User: The target is an acyl carrier protein from Paraburkholderia: MQTNIEERVRTILAAQFCVEAGEIDLAANLEDAYTCDSLDLLEVTITVEDEFGIEIPDEPMWAMKTGQQIVDYVTAAVSEKATAA

The starting antibody Fv is: VH: DVQLQESGPSLVKPSQTLSLTCSVTGDSSRSGYSSWIRKFPGNRLEYMGFVFYNGYTEYNPSLKSRISITRDTSKNQYYLDLNSVTTEDTATYYCANRHFRYWGQGTLVTVSA VL: DIVLTQSPATLSVTPGNSVSLSCRASQSVGVNLHWYQQKSHESPRLLIKYAVLLASGIPSRFSGSGSGTDFTLSINSVETEDFGMYFCQQQIKRQSTFGGGTKLEIK

A model of the two together, with the target as the first chain:
């Protein structure tokens, strides 16, 4: 598992919600923990896509409600991209 | 990679509408290449607004009454309309992606009678 | 509105020396602070994202530090290609503001 992915996701979430990266609870539901609406989640998703050079289809996007789910998705997507290269 | 290109008139008269087009090549239909920024004489940058790929817009409150940003995803083009311009709207206008990593080359628009 | 105040407005430096540029936010932006370079007749170029992370393709002589309200861009051993304008930028809640800029010029 790439620890760098978790750190970069924490940075994205921290920037979105104006908190320190260490304050991000990856297990927490983002809407509950950070007064997050669907546009905030959309922005996070677009930022993640740009950061990791991946595309996140709408279905997984709508299902991901925690930072850990984002980390897991990105980890799998980056691994698949690296294998295809 | 991704390239953005602004196009439109370089001279607009006061009270008219300034209309610009951002054309995107290298395709990234979702990355939100529809932020608009302008640079005034004196090097001050002002964020103007954006449109998400789903059509949602957010504008700088200072421009909210005069600005419209729209898109045509089939043409991979994004449009800026700024109504009722004055000489204070003279600036170089840029389009950029949502996170300002990719910028167009900019187009100078002069507002003059 | 979050105001970003950059200082100094102009910084004169001899190539080979190091410099630091300041950006202060009127309220905390956490790490949502990014740095851009703009040379004459060019578009802005992203240098540093999230206060501290070097953007792709940017020389390692550039670095960023800070969080919250006080941020610094450092250039170690300035090269002649580094002269131009430097802007900080924040993007919170689907709004964005830029600092007034620092002009880096040859001494």
């Amino acid at each position: 598992m790439q620890t760098n992915i978790e750190e970069r996701v924490r940075t994205i979430l921290a920037a979105q919600f104006c908190v320190e990266a260490g304050e991000i609870d990856l297990a927490a539901n983002l809407e509950d923990a950070y007064t997050c609406d669907s546009l905030d989640l959309l922005e996070v998703t677009i930022t993640v896509e740009d950061e990791f050079g991946i595309e996140i289809p709408d279905e997984p996007m709508w299902a991901m409600k925690t930072g850990q789910q984002i980390v897991d998705y990105v980890t799998a997507a980056v691994s698949e991209k690296a294998t295809a290269a | 990679d991704v390239q953005l290109q602004e196009s439109g008139p370089s001279l607009v008269k006061p009270s008219q509408t300034l209309s610009l087009t951002c054309s995107v090549t290298g395709d990234s239909s979702r990355s939100g290449y529809s932020s608009w920024i302008r640079k005034f004489p004196g090097n001050r940058l002002e964020y103007m607004g954006f449109v998400f790929y789903n059509g949602y817009t957010e504008y700088n409150p200072s421009l909210k009454s005069r600005i419209s940003i729209t898109r045509d995803t089939s043409k991979n083009q994004y449009y800026l309309d700024l109504n009722s311009v004055t000489t204070e709207d003279t600036a170089t206008y840029y389009c950029a992606n949502r996170h300002f990593r990719y910028w167009g080359q900019g187009t100078l628009v002069t507002v003059s009678a | 509105d979050i105001v970003l105040t950059q200082s100094p407005a102009t910084l004169s430096v001899t190539p080979g020396n190091s410099v630091s540029l300041s950006c202060r936010a009127s309220q905390s932006v956490g790490v949502n602070l990014h740095w851009y370079q703009q040379k004459s007749h060019e578009s802005p170029r992203l240098l540093i994202k999230y206060a501290v992370l070097l953007a792709s393709g940017i020389p390692s002589r550039f670095s960023g530090s800070g969080s919250g309200t006080d941020f610094t861009l450092s250039i170690n051993s300035v090269e002649t290609e580094d002269f131009g304008m430097y802007f900080c930028q924040q993007q919170i809640k689907r709004q964005s503001t830029f600092g007034g800029g620092t002009k880096l010029e040859i001494k």

Model: Every structure here, and every gain, loss or neutral effect, is a computational estimate rather than a measurement.

User: Numbering each chain sequentially, with H: for heavy, L: for light and no prefix for the target, what does H:F52S/H99P/R101E do?

Model: By the model, binding becomes far less likely. In the parent, H:F52 rests on L39, L42 and I46, H:H99 hydrogen-bonds to T47, and H:R101 pairs with D50. The variant has no reliable pose, so lost packing and repulsion from D50 are only plausible explanations.

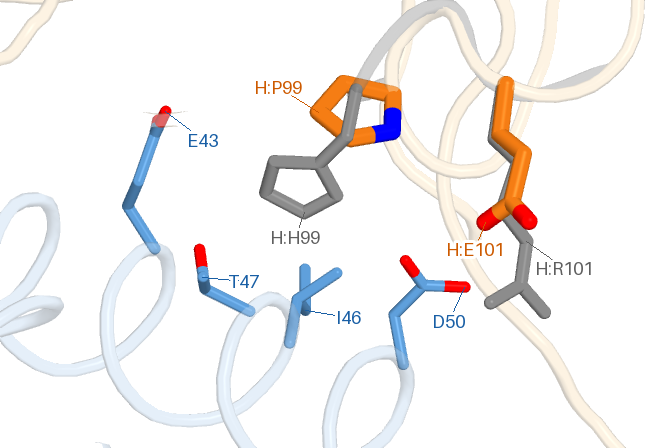
H:H99P/R101E overlaid on the parent's pose, with old side chains gray, new ones orange, and target residues E43, I46, T47 and D50 blue. The close-ups each come from a single predicted structure, whose polar contacts are dashed; a bond that most other predictions lack is treated as absent in the text.

User: What about H:N97S/R101T with L:V31L?

Model: This variant is less likely to bind, by the model. Threonine gives up the salt bridge to D50, and leucine only grazes A15, where valine packs. A new contact between L:Y50 and T47 apparently does not compensate.

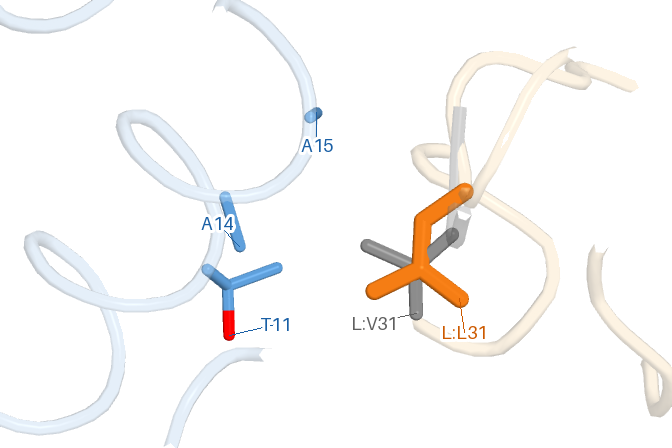
L:V31L beside T11, A14 and A15.

User: And H:Y53W with L:G30F/N32K?

Model: The model makes binding far less likely. The mutations alter H:Y53, which lies against L42, and L:N32, which hydrogen-bonds to the A15 backbone. All three side chains grow, but without a dependable pose, crowding is only a guess.

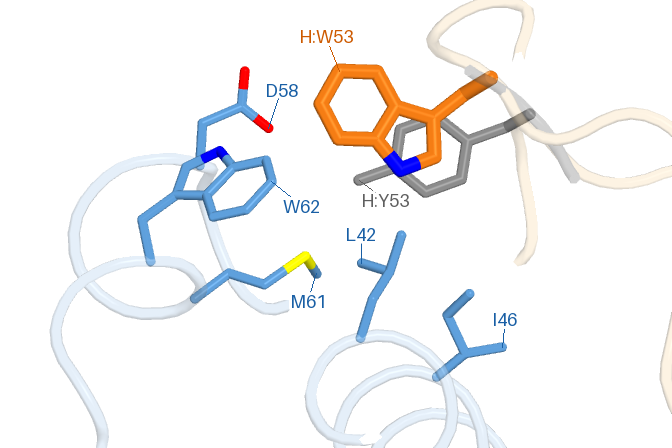
H:Y53W with L42, I46, D58, M61 and W62.

User: How does H:R98L with L:Y50F/R94N fare?

Model: Its predicted chance of binding falls sharply. The pose is uncertain, but neutral replacements cannot keep the salt bridges from H:R98 to E43 or from L:R94 to D37 and D40. L:Y50, which covers T11 and A15, also loses its hydroxyl.

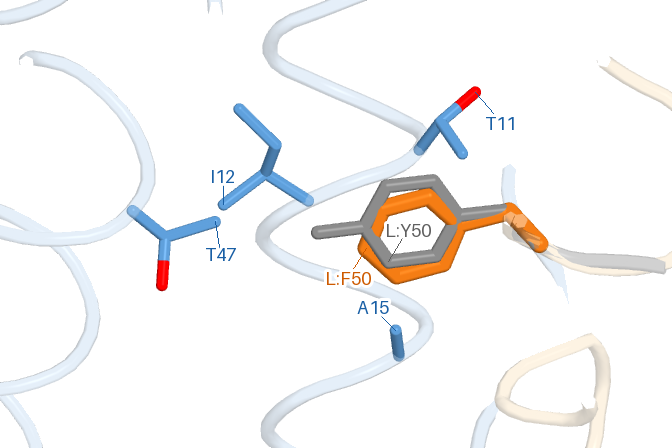
L:Y50F overlaid on the parent's pose near T11, I12, A15 and T47.

User: What comes of H:R30K/S34R/R101Q?

Model: Binding is far less likely, by the model. The parent's H:R30 bridges to E49 and D58, and H:R101 to D50, while H:S34 makes no lasting contact. The variant cannot be placed confidently, leaving the cause open.

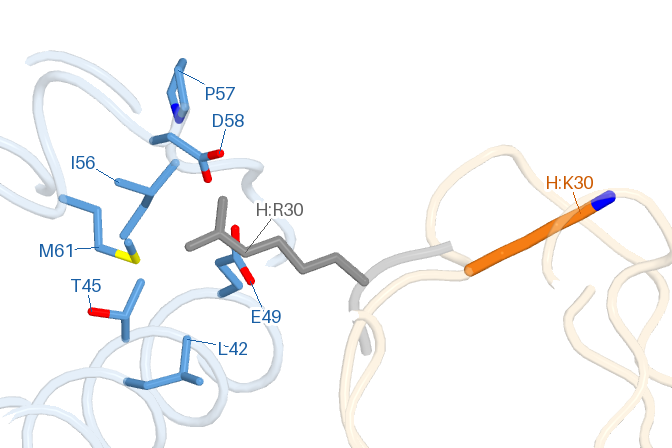
H:R30K overlaid on the parent's pose near E49, I56 and D58.

User: And H:F100L with L:G30F/Q91F?

Model: This design is more likely to bind, by the model, and becomes the parent. Glycine scarcely reaches C18, whereas L:F30 lays a nonpolar ring against C18 and V19. Neither H:L100 nor L:F91 touches the target steadily, and E43 trades its H:R98 salt bridge for a hydrogen bond with H:Y33. The ring may help, but it is not tested alone and does not rescue the third step.

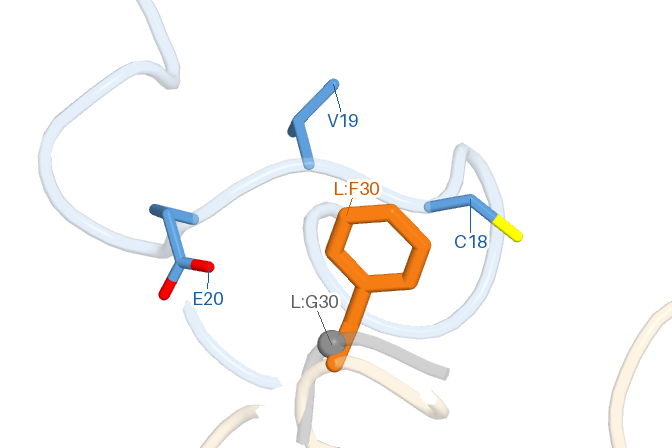
L:G30F beside C18, V19 and E20.

User: From that parent, what does H:S28G/T57A/R101Q do?

Model: The model rates it more likely to bind, so these mutations carry forward too. H:G28 and H:A57 make no stable contact, and H:Q101 merely brushes D50, whose backbone the arginine bonds to. The benefit may be indirect: H:N97 now hydrogen-bonds to D50 and H:Y53 to D58, while H:Y33 moves from E43 to I46.

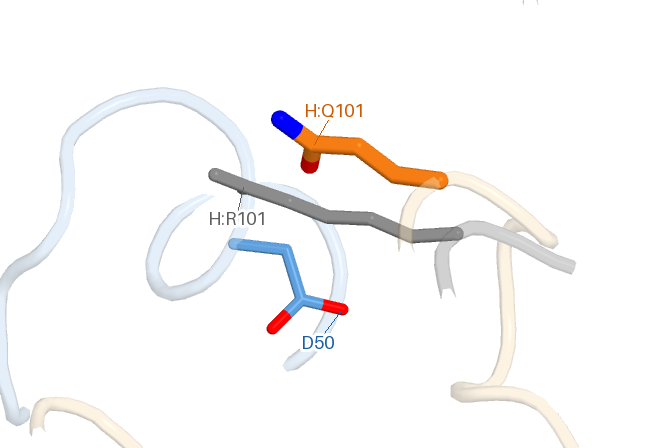
H:R101Q beside D50.

User: What about H:R30H/Y33L with L:Y50M?

Model: Predicted binding becomes far less likely. The step replaces the arginine paired with E49, the ring on I46, and the ring on T11 and A15. No trustworthy pose emerges to show which matters most.

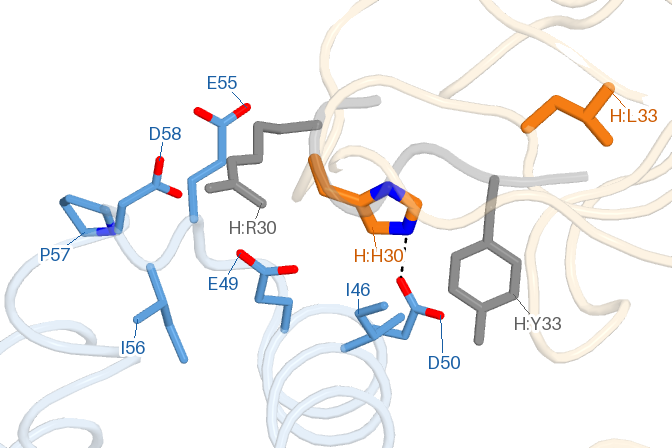
H:R30H/Y33L near I46, E49, D50 and D58.

User: And H:R30K/H99L/Q101R?

Model: It is far less likely to bind, by the model. Lysine loses the E49 salt bridge, and leucine touches T47 without histidine's hydrogen bond. H:R101 pairs with D50 again, but H:N97 loses its bond there, and H:R98 loses the E43 bridge it has regained in the parent.

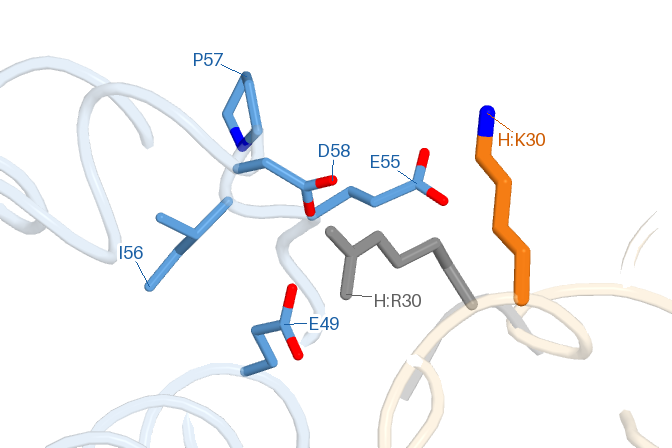
H:R30K near E49, E55 and D58.

User: What if H:R30K/H99L comes with L:F30Y instead?

Model: The model again finds binding far less likely. Tyrosine preserves the packing on C18, so suspicion falls on the missing E49 salt bridge and T47 hydrogen bond.

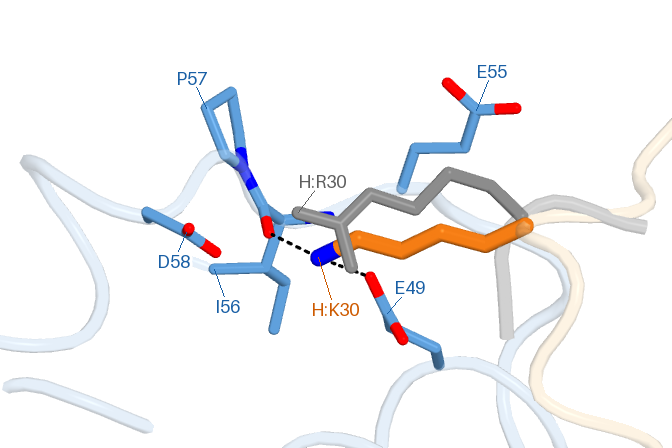
H:R30K with E49 and the stretch from E55 to D58.

User: How about H:S31H/N54V with L:N32Y?

Model: The computed likelihood of binding drops steeply. Yet H:H31 gains hydrogen bonds to E49 and D58, H:V54 settles on L42, and L:Y32 extends backbone bonding from A15 to A14 and V19. These gains may be outweighed by H:R30 releasing E49 and H:Y33 leaving I46.

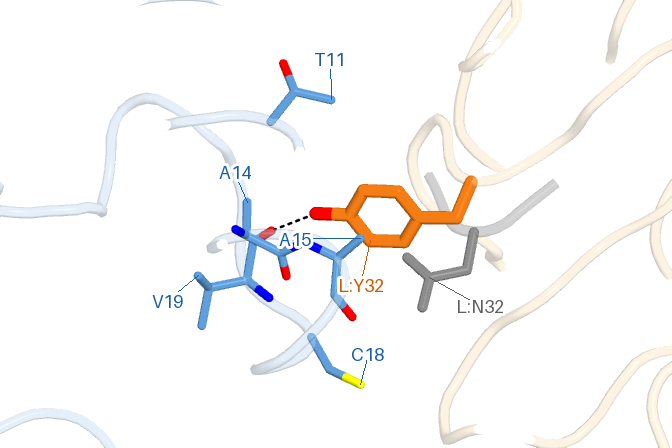
L:N32Y beside A14, A15, C18 and V19.

User: What does H:R30K/S34W/Y56I do?

Model: By the model, this variant is far less likely to bind. Isoleucine keeps tyrosine's contact with L39, and tryptophan, like serine, finds no steady partner. Lysine again misses E49, perhaps lacking the reach and broad bonding surface of arginine's guanidinium.

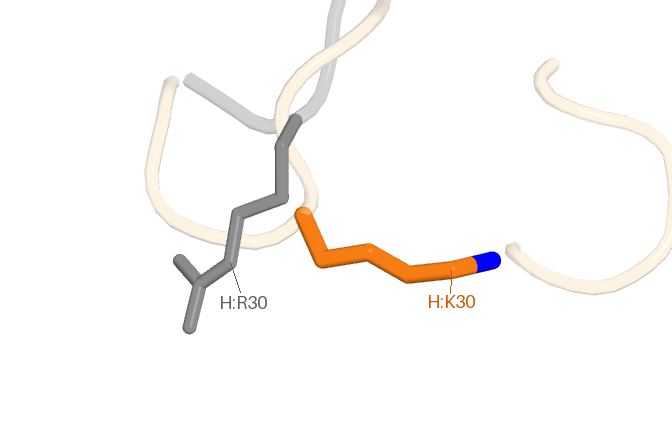
H:R30K with the parent overlaid on the new pose and no target residue near enough to draw.

User: And H:Y53S/Y56D/N97A?

Model: Binding is predicted to be far less likely. Serine gives up tyrosine's packing on L42 and I46 and its bond to D58. Aspartate hardly reaches L39 and brings negative charge toward an acidic target, while alanine cannot keep the D50 hydrogen bond.

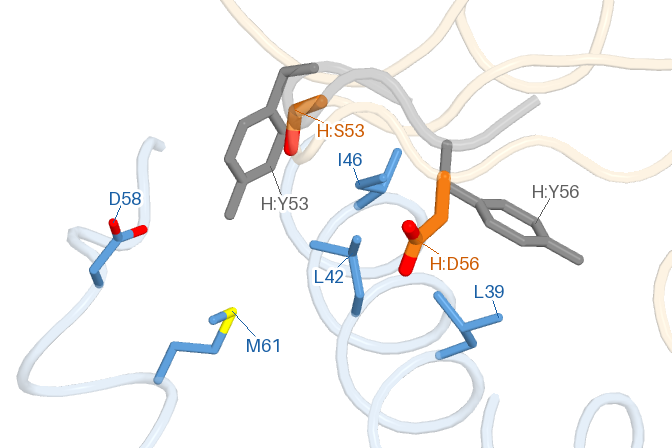
H:Y53S/Y56D near L39, L42, I46 and D58.

User: What happens with H:F52E/Y56F/R98K?

Model: The model judges it far less likely to bind. A ring spanning L39, L42, E43 and I46 becomes a carboxylate near E43, probably causing repulsion. The pose shifts and H:F56 loses hold of L39, although H:K98 retains the E43 salt bridge.

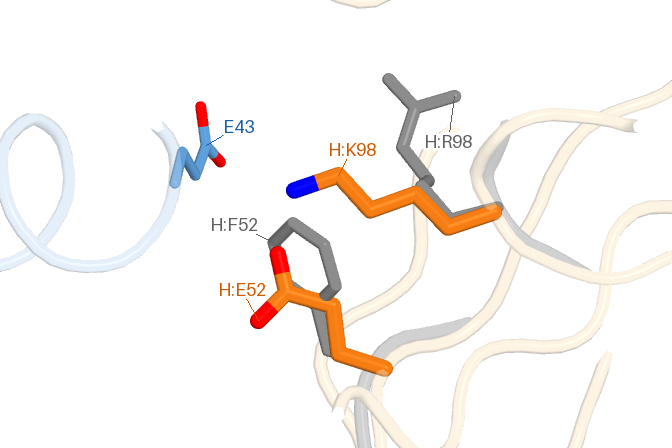
H:F52E/R98K beside E43, with the parent overlaid on the new pose.

User: How does H:Y53R/H99N/Q101Y fare?

Model: It is about as likely to bind, by the model, so the parent stays. Arginine exchanges tyrosine's nonpolar packing for salt bridges to E49 and D58. H:N99 hydrogen-bonds to D50 instead of T47, and H:Y101 rests on D50 while bonding to E51. These contacts suit an acidic surface and seem to offset the losses.

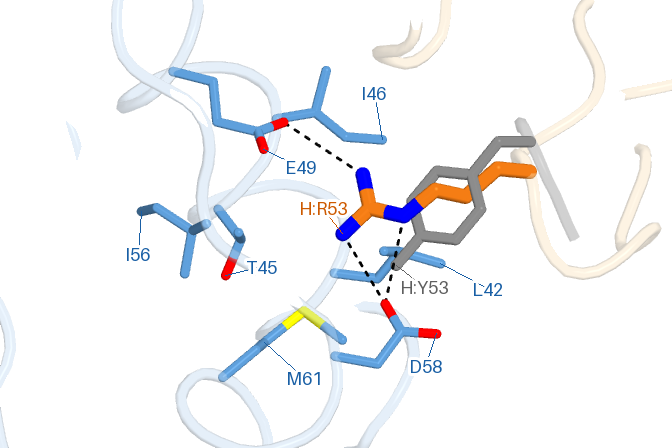
H:Y53R among L42, I46, E49 and D58.

User: And H:S31R/Y53K with L:N32W?

Model: The modelled chance of binding is far lower. H:K53 pairs with D58 but leaves L42 and I46, and L:W32 lies on A15 and Q16 without asparagine's backbone bond. H:R31 moves against E49 as H:R30 loses its bridge there, suggesting competition, as with histidine at H:31.

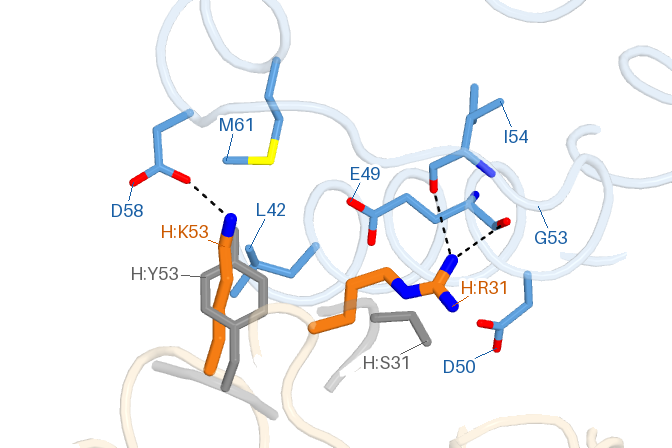
H:S31R/Y53K near E49, I54, D58 and M61.

User: What about H:R30K/Y56I with L:F91M?

Model: Binding is far less likely, by the model. Lysine pairs with D58 instead of E49, and H:Y33 slips off I46. Isoleucine still covers L39, while methionine loses phenylalanine's faint touch on A15. A new H:S31 hydrogen bond to E49 appears to be no substitute for the arginine.

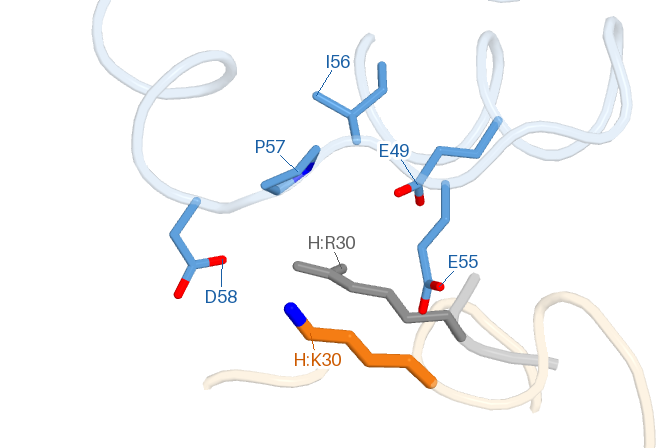
H:R30K alongside E49, E55 and D58.

User: Which design comes out best overall?

Model: The seventh step's design, carrying H:S28G/T57A/F100L/R101Q and L:G30F/Q91F, which the model finds far more likely to bind than the start: VH: DVQLQESGPSLVKPSQTLSLTCSVTGDGSRSGYSSWIRKFPGNRLEYMGFVFYNGYAEYNPSLKSRISITRDTSKNQYYLDLNSVTTEDTATYYCANRHLQYWGQGTLVTVSA VL: DIVLTQSPATLSVTPGNSVSLSCRASQSVFVNLHWYQQKSHESPRLLIKYAVLLASGIPSRFSGSGSGTDFTLSINSVETEDFGMYFCQQFIKRQSTFGGGTKLEIK

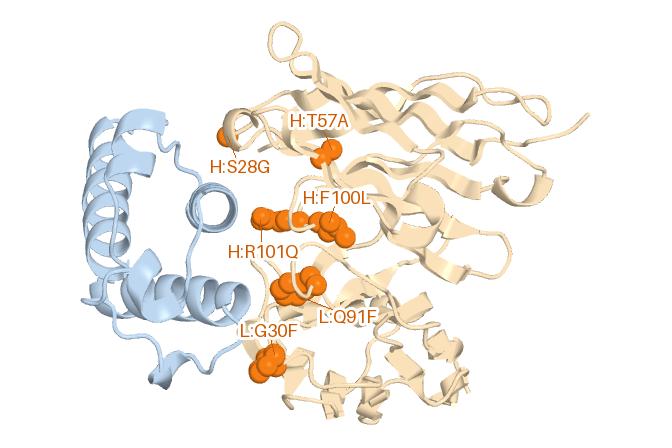
The whole complex, with the target pale blue, the binder pale orange and the mutated side chains as orange spheres.

User: What does this target want from a binder?

Model: The predictions favor aromatic rings on its nonpolar patches: H:Y33, H:F52, H:Y53 and H:Y56 over the helical L39, L42 and I46, L:Y50 on T11 and A15, and L:F30 on the loop residue C18.

They also favor well-placed positive charges, with H:R30 at E49, H:R98 at E43, L:R94 at D40 and E43, and L:K49 at E51. Hydrogen-bonding side chains complete the interface: H:N97 to D50, H:H99 to T47, H:Y53 to D58, and L:N32 to the A15 backbone. H:53, H:99 and H:101 tolerate a joint change that supplies new partners for the acidic residues.

The predictions argue against replacing H:R30, even with lysine, enlarging H:S31 or L:N32, or adding acidic side chains at the interface. Because every step combines mutations, each of these preferences remains an inference.